# A Nanobody Against a DJ-1/PfpI Family Protein, Swap by Swap

The target is a DJ-1/PfpI family protein from Pseudomonadota, and the binder is a nanobody.

Target sequence: MSPPRPHQVVAIAYDRLCTFEFGCVTELFALERPELGVDWYRFAVCAIEPGPLRAAGGITVSAPHKLAMLDRADTIIIPGWRDPDELPPAALLKKLRAAYARGARLCSIC
Starting binder, the first parent, numbered sequentially like the target: DVQLQESGGGLVQAGGSLRLSCAASGSILSYDYLGWWRQAPGKEREFVARIDPRRDSFLADSVKGRFTISIDSAENTLALQMNRLKPEDTAVYYCFAEDDDDYWGQGTQVTVSS

Predicted starting complex, target first:
Amino acid sequence: MSPPRPHQVVAIAYDRLCTFEFGCVTELFALERPELGVDWYRFAVCAIEPGPLRAAGGITVSAPHKLAMLDRADTIIIPGWRDPDELPPAALLKKLRAAYARGARLCSIC
Amino acid sequence: DVQLQESGGGLVQAGGSLRLSCAASGSILSYDYLGWWRQAPGKEREFVARIDPRRDSFLADSVKGRFTISIDSAENTLALQMNRLKPEDTAVYYCFAEDDDDYWGQGTQVTVSS
């Protein structure tokens, strides 16, 4: 008998990343909880932009997944946004609409 | 279907320049992101540069200050201007475009001799 599939959380990383908000998500969901004896949450990061992403302090980060990872998400977290006057790319909006339609939980951090 | 075709590769001596072009079958401004990756023999494909037509461009540290990425909307092409070329820039260079899907060109060889 296979164990039930753990809840999949996907955080969205983007160029000019809001590092504080993103760090909050990773502290909450990326920490391993081995004392529970089961998977806590599955946590993955997908990137909007191809290649390295700029973040605070002149650092860059990379995410291993592309927006297609959102198709597997039970919860999608958007940790801030780089510019409140900038619309997200159409490809992201399409994935978010599809996730909403299938019942995934959409969360943002302001 | 979507076709990306690179041109402008070739053999050049160290310190020289090349300009790569990538022609797209659809409007190049319709993609969310455009860019260049390269792959040397026996290595993984590595990021060189990207451009978002609405915001800005970003280049890898290894090529920053030597390479420039640009879009020529009148010619419907993506370009990579490569100056002060070094032997370590030798690779196959791939044009990349992304909307909902990823699209790759066939690649063009750049060889920098010392």

Every structure and every ranking below is computed, not measured, so read each effect on binding as a prediction from a model.

## Step 1: Y to I at position 33, F to W at position 96

Binder Y33, in CDR1, rests against target residues I48, E49 and P50 and hydrogen-bonds to E49. Binder F96, in CDR3, lies against P50. One swap trades an aromatic ring for a branched aliphatic chain; the other enlarges a ring.

The double variant ranks far lower, and the parent stays. The model cannot place it with confidence, so there are no new contacts to read. Isoleucine cannot make the tyrosine's hydrogen bond, which may contribute, but the two swaps cannot be told apart.

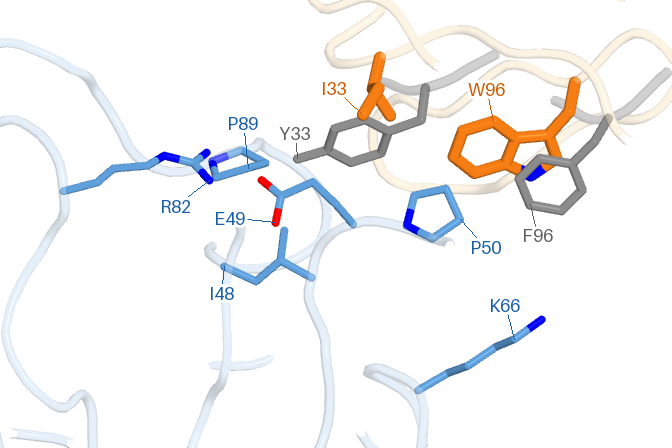
Close-up of Y to I at position 33 and F to W at position 96, with the old side chains gray, the new ones orange and target residues, including I48, E49 and P50, blue. Each close-up shows one of several predicted models, with close polar atoms joined by dashes; the text follows the consensus of the predictions, so the two can differ.

## Step 2: S to T at position 57

S57 sits in CDR2, at the edge of the interface, only just within reach of target R54. Threonine adds one methyl group and keeps the hydroxyl.

This variant ranks higher and becomes the parent. The backbone of T57 now hydrogen-bonds to target R54, while E98 in CDR3 comes to rest against P50. Other contacts disappear, among them the salt bridge from binder D100 to K94. Since the gain comes with losses, the contacts don't fully explain the result.

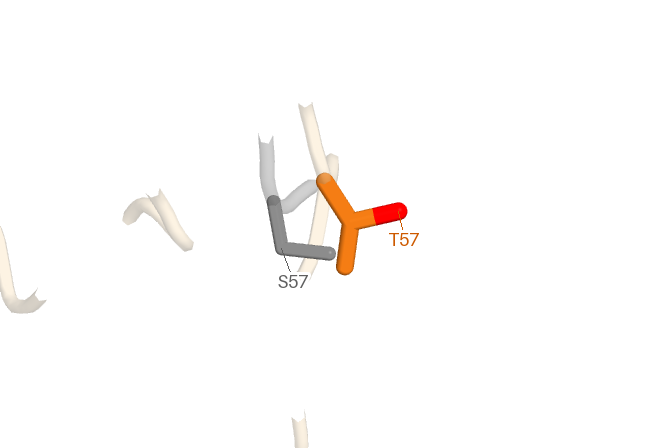
Close-up of S to T at position 57, where no target residue is close enough to be drawn.

## Step 3: Y to F at position 33, E to Q at position 98

In the new parent, Y33 touches E49 and P50 and hydrogen-bonds to E49. E98 lies against P50 and forms a salt bridge with target K66. The first swap removes a hydroxyl, the second a negative charge.

Together they rank higher, and both are carried forward. F33 now reaches I48, E49, P50 and P89, and Q98 keeps P50 but gives up the salt bridge. Nearby, binder D32 gains contact with P89 and a hydrogen bond to the backbone of A91, and D100 regains its salt bridge with K94. A plain phenyl ring probably suits this largely nonpolar patch, though the pair shares the credit.

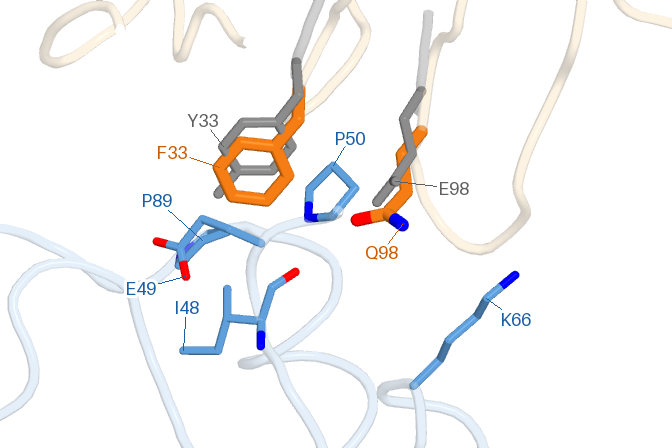
Close-up of Y to F at position 33 and E to Q at position 98, with target residues I48, E49, P50, K66 and P89.

## Step 4: R to Y at position 54, F to Y at position 58

Both positions are in CDR2. The side chain of binder R54 hydrogen-bonds to the backbone of target L87, and F58 lies against target P52 and R54. Both become tyrosine.

The result ranks lower, so the parent is unchanged. Y58 keeps the same two neighbors, whereas Y54 finds no lasting contact with the target. The lost arginine hydrogen bond is the visible difference and a plausible cause, but the added hydroxyl at 58 could also matter.

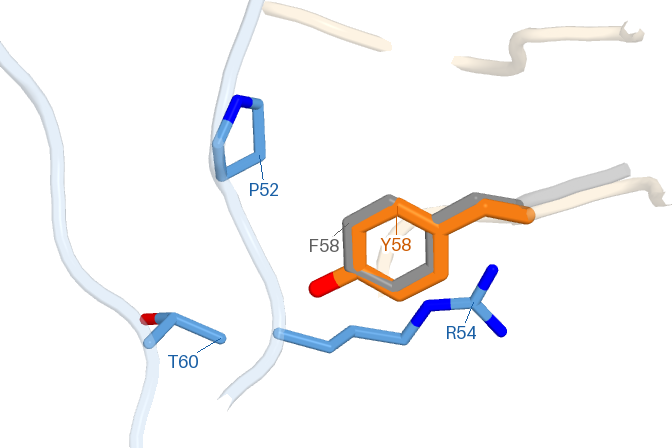
Close-up of F to Y at position 58, with target residues P52, R54 and T60.

## Step 5: D to E at position 100, D to Y at position 102

These CDR3 aspartates each face a lysine: D100 forms a salt bridge with K94, and D102 does the same with K66 while also lying against it. One swap lengthens the acid; the other replaces it with an aromatic ring.

The variant ranks level with the parent, which is kept. E100 holds its salt bridge and adds contact with A91 and the body of K94. Y102 still rests on K66 but loses the charge pair. A gain at one position may offset a loss at the other, though the pair cannot show it.

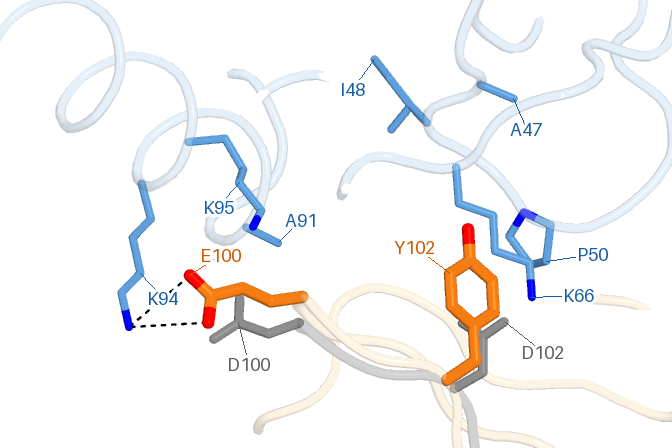
Close-up of D to E at position 100 and D to Y at position 102, with target residues including K66, A91 and K94.

## Step 6: R to I at position 50, D to Y at position 56

R50, in CDR2, forms a salt bridge with target D15, lies against E49 and P50, and hydrogen-bonds through its side chain to the backbone of P50 and P52. D56, also in CDR2, forms salt bridges with target R16 and R54. Both swaps remove charge.

This one ranks far lower, leaving the parent in place. The whole binder shifts on the target: I50 touches only P50, while Y56 hydrogen-bonds to E49 and meets P89. The likely reason is that neither new side chain can replace the lost salt bridges.

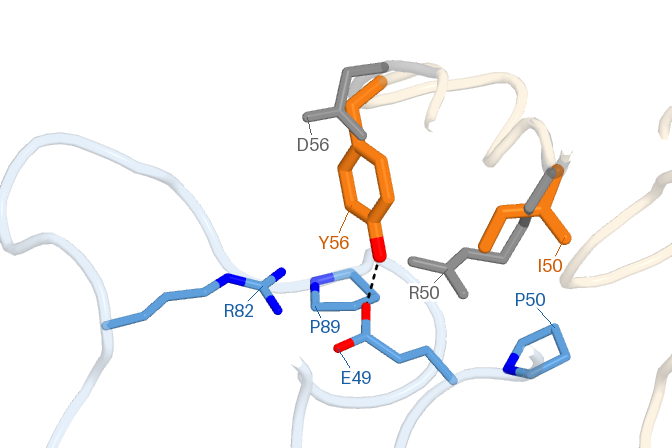
Close-up of R to I at position 50 and D to Y at position 56, the old binder laid onto the new pose, with target residues E49, P50, R82 and P89.

## Step 7: R to Y at position 55, D to E at position 100

R55, in CDR2, has a salt bridge with target E86 but also sits near two positive residues, R16 and R82. D100 pairs with K94, and its swap to glutamate returns here with a new partner.

The pair ranks higher and becomes the parent. Y55 stays against E86, and its side chain hydrogen-bonds to the backbone of L87. E100 keeps the K94 salt bridge and again touches A91. Removing a positive charge from a partly positive neighborhood probably helps, but the share owed to each swap is unknown.

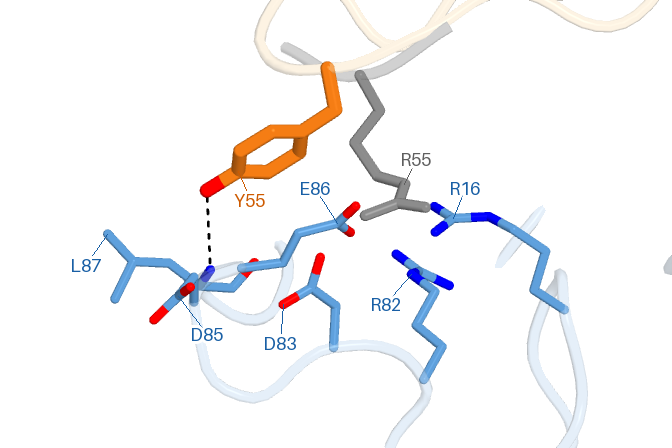
Close-up of R to Y at position 55, with target residues including R16, R82, E86 and L87.

## Step 8: F to E at position 58

F58 still lies against target P52 and R54. Glutamate puts a negative charge beside that arginine.

Despite the apparent match of charges, the variant ranks far lower, and F58 stays. E58 does form a salt bridge with R54, but contact with P52 is gone, as are F33's contact with I48 and R50's with E49. The new charge pair apparently does not repay the loss of nonpolar contact.

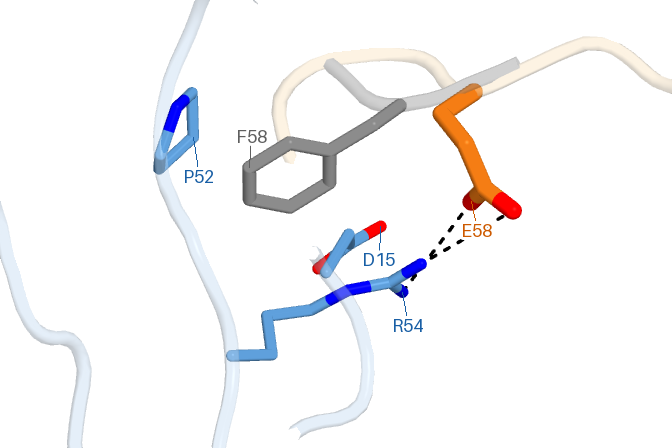
Close-up of F to E at position 58, with target residues D15, P52 and R54.

## Step 9: D to P at position 32, F to L at position 58

D32, in CDR1, touches P89 and hydrogen-bonds through its side chain to the backbone of A90 and A91. F58 covers P52 and R54. Proline cannot make the aspartate's hydrogen bonds; leucine is nonpolar but not aromatic.

The double variant ranks far lower, and the parent holds. L58 keeps both neighbors, while P32 loses its contacts, and the links from binder R54 and Y55 to L87 vanish too. The missing aspartate is the likelier cause, though leucine's part is not isolated.

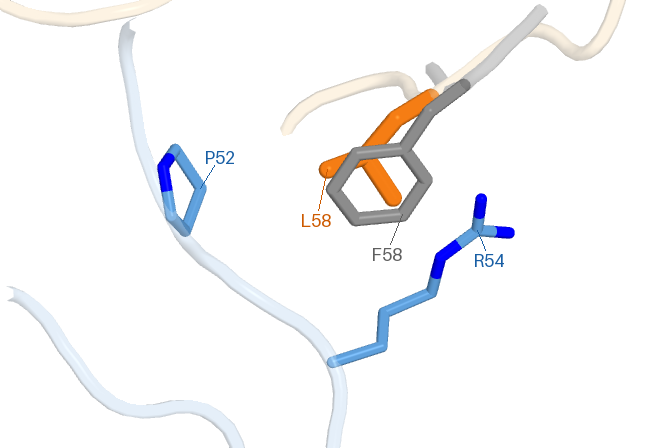
Close-up of F to L at position 58, with target residues P52 and R54.

## Step 10: F to K at position 58

The same phenylalanine, set against P52 and R54, now gives way to a long, positively charged side chain with acidic D15 nearby.

It ranks far lower, so the parent remains. K58 forms a salt bridge with D15, but R50 loses its own, and the lysine sits close to target R54, where like charges repel. The contact with P52 is lost as well. The new pairing seems to compete with one already in place.

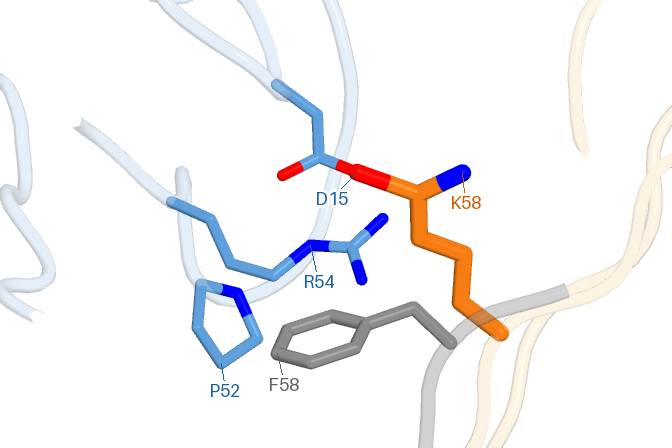
Close-up of F to K at position 58, with target residues D15, P52 and R54.

## Step 11: D to E at position 102

D102 pairs with K66 and lies against it. Glutamate keeps the charge and adds one methylene.

The two designs rank level, and the parent is retained. E102 makes the same contacts with K66. Either acid can apparently serve here, as the charge is the same.

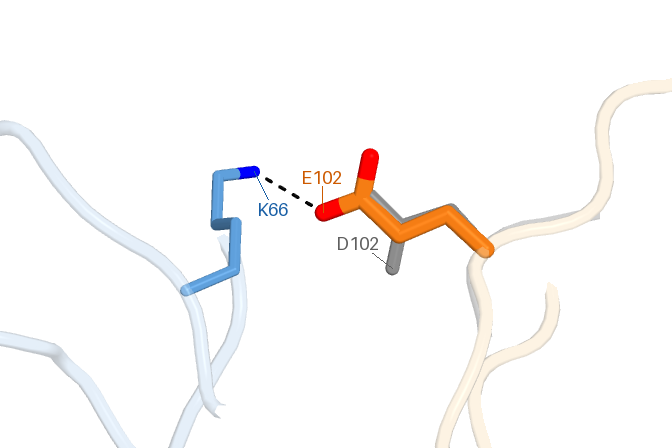
Close-up of D to E at position 102, with target residue K66.

## Step 12: D to E at position 52, D to P at position 102

D52, in CDR2, comes only marginally near target R82. D102 holds its salt bridge with K66. The first swap is conservative; the second brings in a rigid, uncharged residue.

The variant ranks far lower and is set aside. With no reliable placement on the target, its contacts cannot explain why. Proline's rigidity may disturb the CDR3 loop, but the swap at 52 is not excluded.

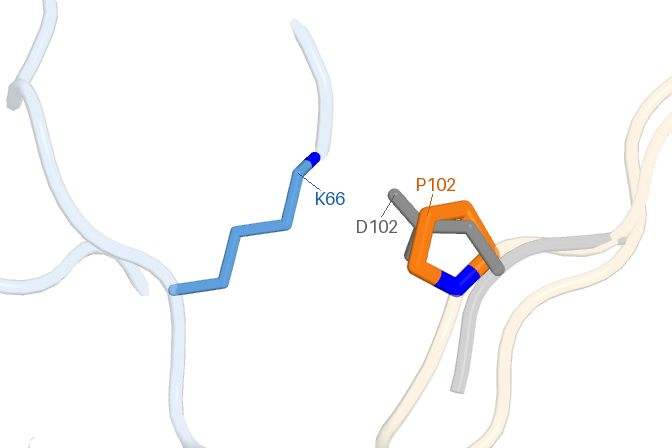
Close-up of D to P at position 102, the variant laid onto the earlier design's pose, with target residue K66.

## Step 13: D to I at position 32

Here D32, with its contact to P89 and its hydrogen bonds to the backbone of A90 and A91, is replaced alone by a nonpolar side chain.

The variant ranks far lower, and the aspartate stays. I32 makes no stable contact. Binder R54 gives up the L87 backbone for a salt bridge with E86, and Y55 loses both E86 and L87. Isoleucine's side chain cannot hydrogen-bond, which probably accounts for much of the drop.

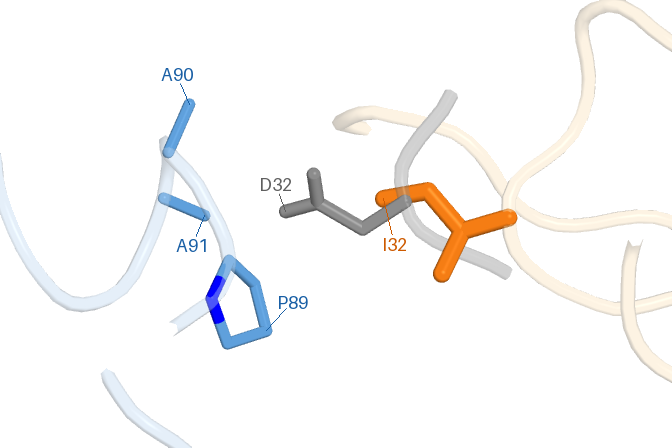
Close-up of D to I at position 32, with target residues P89, A90 and A91.

## Step 14: Y to V at position 55, D to G at position 102

Y55 touches E86 and hydrogen-bonds to the backbone of L87; D102 pairs with K66. Valine is smaller and nonpolar, and glycine has no side chain to offer.

Together they rank lower, so neither is kept. V55 still meets E86 but loses the hydrogen bond, and G102 has no dependable contact. Both swaps remove polar interactions, a likely reason that cannot be divided between them.

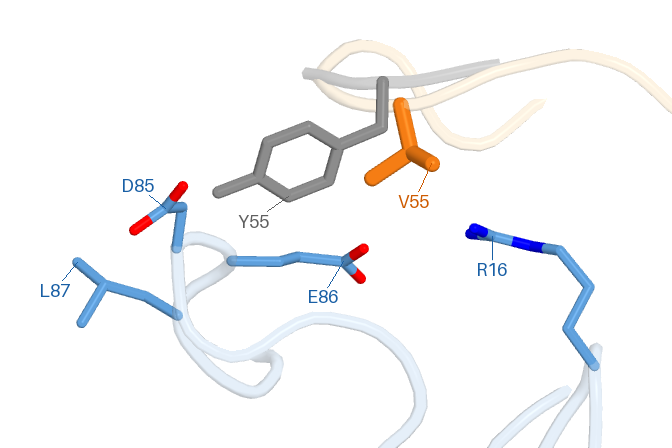
Close-up of Y to V at position 55, with target residues R16, D85, E86 and L87.

## Step 15: D to T at position 56, D to T at position 99

D56 forms salt bridges with target R16 and R54, despite lying near acidic D15. D99, in CDR3, just grazes A91. Both lose their charge to threonine.

This variant ranks lower, and the parent carries on. T56 has only a faint contact with R16, while T99 grazes A91 as before. The lost salt bridges at 56 are the probable cause, though position 99 was changed too.

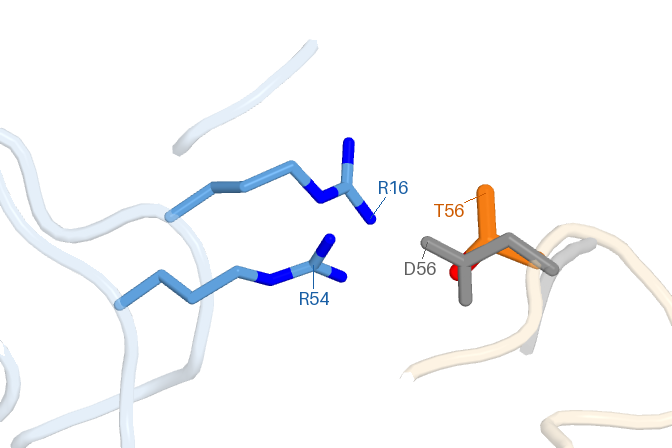
Close-up of D to T at position 56, with target residues R16 and R54.

## Step 16: D to M at position 32, R to N at position 50

D32 hydrogen-bonds to the backbone of A90 and A91. R50 joins D15 by a salt bridge and the backbone of P50 and P52 by hydrogen bonds. Methionine and asparagine are both uncharged.

The outcome ranks far lower, with the parent unchanged. The model settles on no trustworthy placement, so there are no contacts to compare. Losing charge at both positions is a reasonable suspect, but the swaps are not separated.

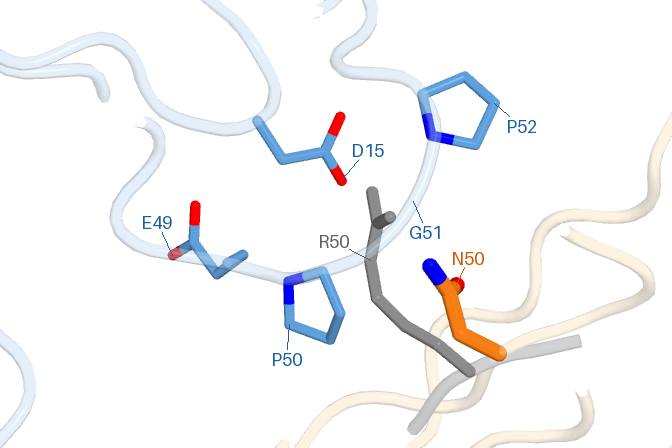
Close-up of R to N at position 50, with target residues including D15, E49, P50 and P52.

## Step 17: F to Y at position 33, E to R at position 100

F33 lies against I48, E49, P50 and P89, and E100 pairs with K94. One swap restores the original tyrosine; the other reverses a charge.

The pair ranks far lower and is dropped. Y33 keeps its neighbors and even gains hydrogen bonds to E49 and R82. R100, however, now sits beside K94 with a like charge, and Y55 loses its contacts with E86 and L87. Repulsion at position 100 is the likelier culprit, though not a proven one.

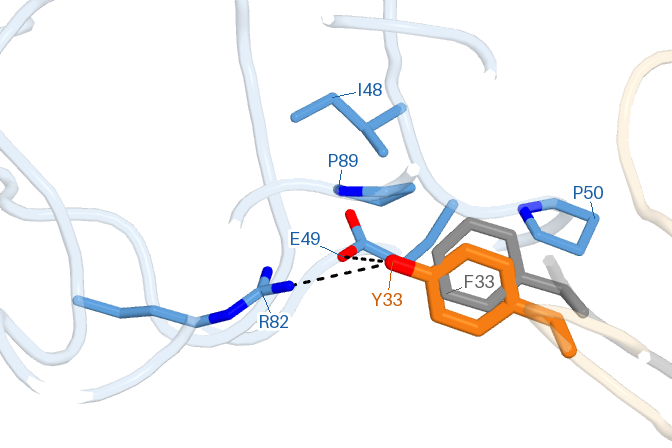
Close-up of F to Y at position 33, with target residues I48, E49, P50, R82 and P89.

## Step 18: F to Q at position 58

Glutamine tests a polar but uncharged side chain where F58 covers P52 and R54.

It ranks far lower, and the phenylalanine remains. Q58 still touches R54 but not P52, and R50 loses its contact with E49 and its hydrogen bond to the backbone of P52. A polar chain is probably a poor substitute for the nonpolar ring, even without a charge.

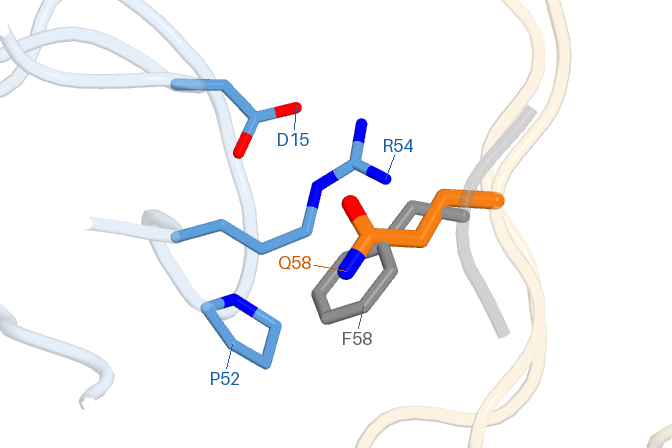
Close-up of F to Q at position 58, with target residues D15, P52 and R54.

## Step 19: R to V at position 54, Q to N at position 98

The side chain of binder R54 hydrogen-bonds to the backbone of L87 and P88, and Q98 lies against P50. Valine cannot make those hydrogen bonds, and asparagine is one methylene shorter than glutamine.

The variant ranks lower, and the parent stands. V54 has no firm contact, N98 scarcely meets P50, and Y55 loses its hydrogen bond to L87. Reduced reach and lost hydrogen bonding fit the result, but the swaps share the blame.

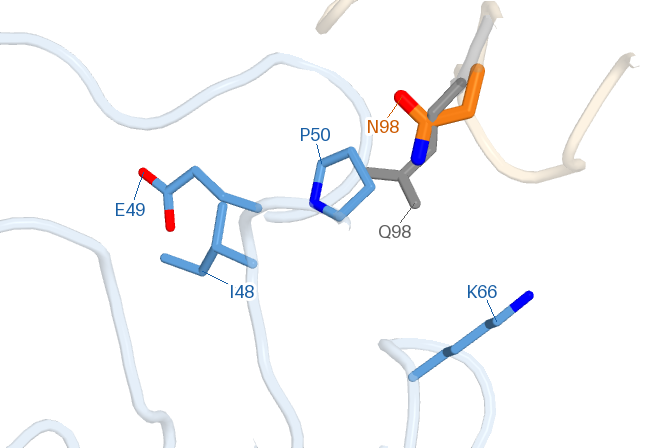
Close-up of Q to N at position 98, with target residues I48, E49, P50 and K66.

## The best design

The best design is the parent set in step 7. It differs from the start by F33, Y55, T57, Q98 and E100, and is predicted to rank far higher.

Best binder: DVQLQESGGGLVQAGGSLRLSCAASGSILSYDFLGWWRQAPGKEREFVARIDPRYDTFLADSVKGRFTISIDSAENTLALQMNRLKPEDTAVYYCFAQDEDDYWGQGTQVTVSS

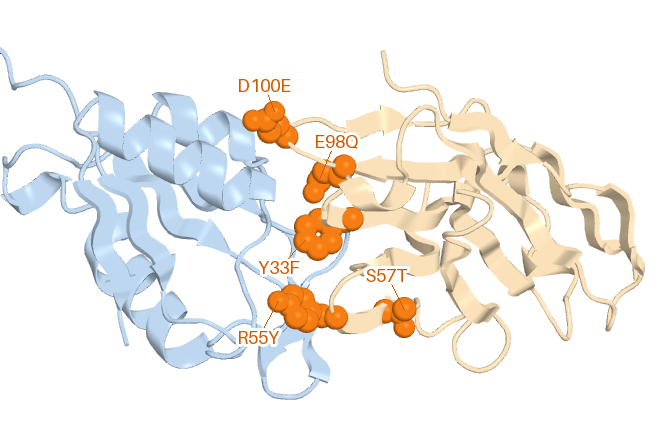
The whole final complex, target pale blue and binder pale orange, with side chains that differ from the start shown as orange spheres.

## What this target wants from a binder

The predictions favor a nonpolar aromatic at position 58, against target P52 and R54. Glutamate, lysine and glutamine each fail there alone, even when they find a charge partner. Tyrosine and leucine were tried only alongside other swaps, so their own effects remain open. At position 33, phenylalanine suits the patch formed by I48, E49, P50 and P89, but its advantage over tyrosine was never isolated.

Position 32 wants an aspartate that can hydrogen-bond to the backbone of A90 and A91; isoleucine alone is costly. The predictions also favor arginine at 50, facing D15, and aspartate at 56, facing R16 and R54, though every test of these two came with a companion swap.

Along the edge near E86 and L87, arginine at 54 and tyrosine at 55 look favorable, with the same caution. Threonine at 57 helps by itself, for reasons the contacts leave unclear.

In CDR3, an acid at 100 suits K94, and a positive charge there is best avoided. At 102 either acid works opposite K66, and tyrosine may be tolerated, while glycine and proline appeared only in lower-ranking pairs. Glutamine at 98 is a sensible choice against P50, on less certain evidence.

The broader lesson is to match charge where the target offers a partner, keep nonpolar surface covered, and not assume that a new salt bridge will pay for the contact it displaces.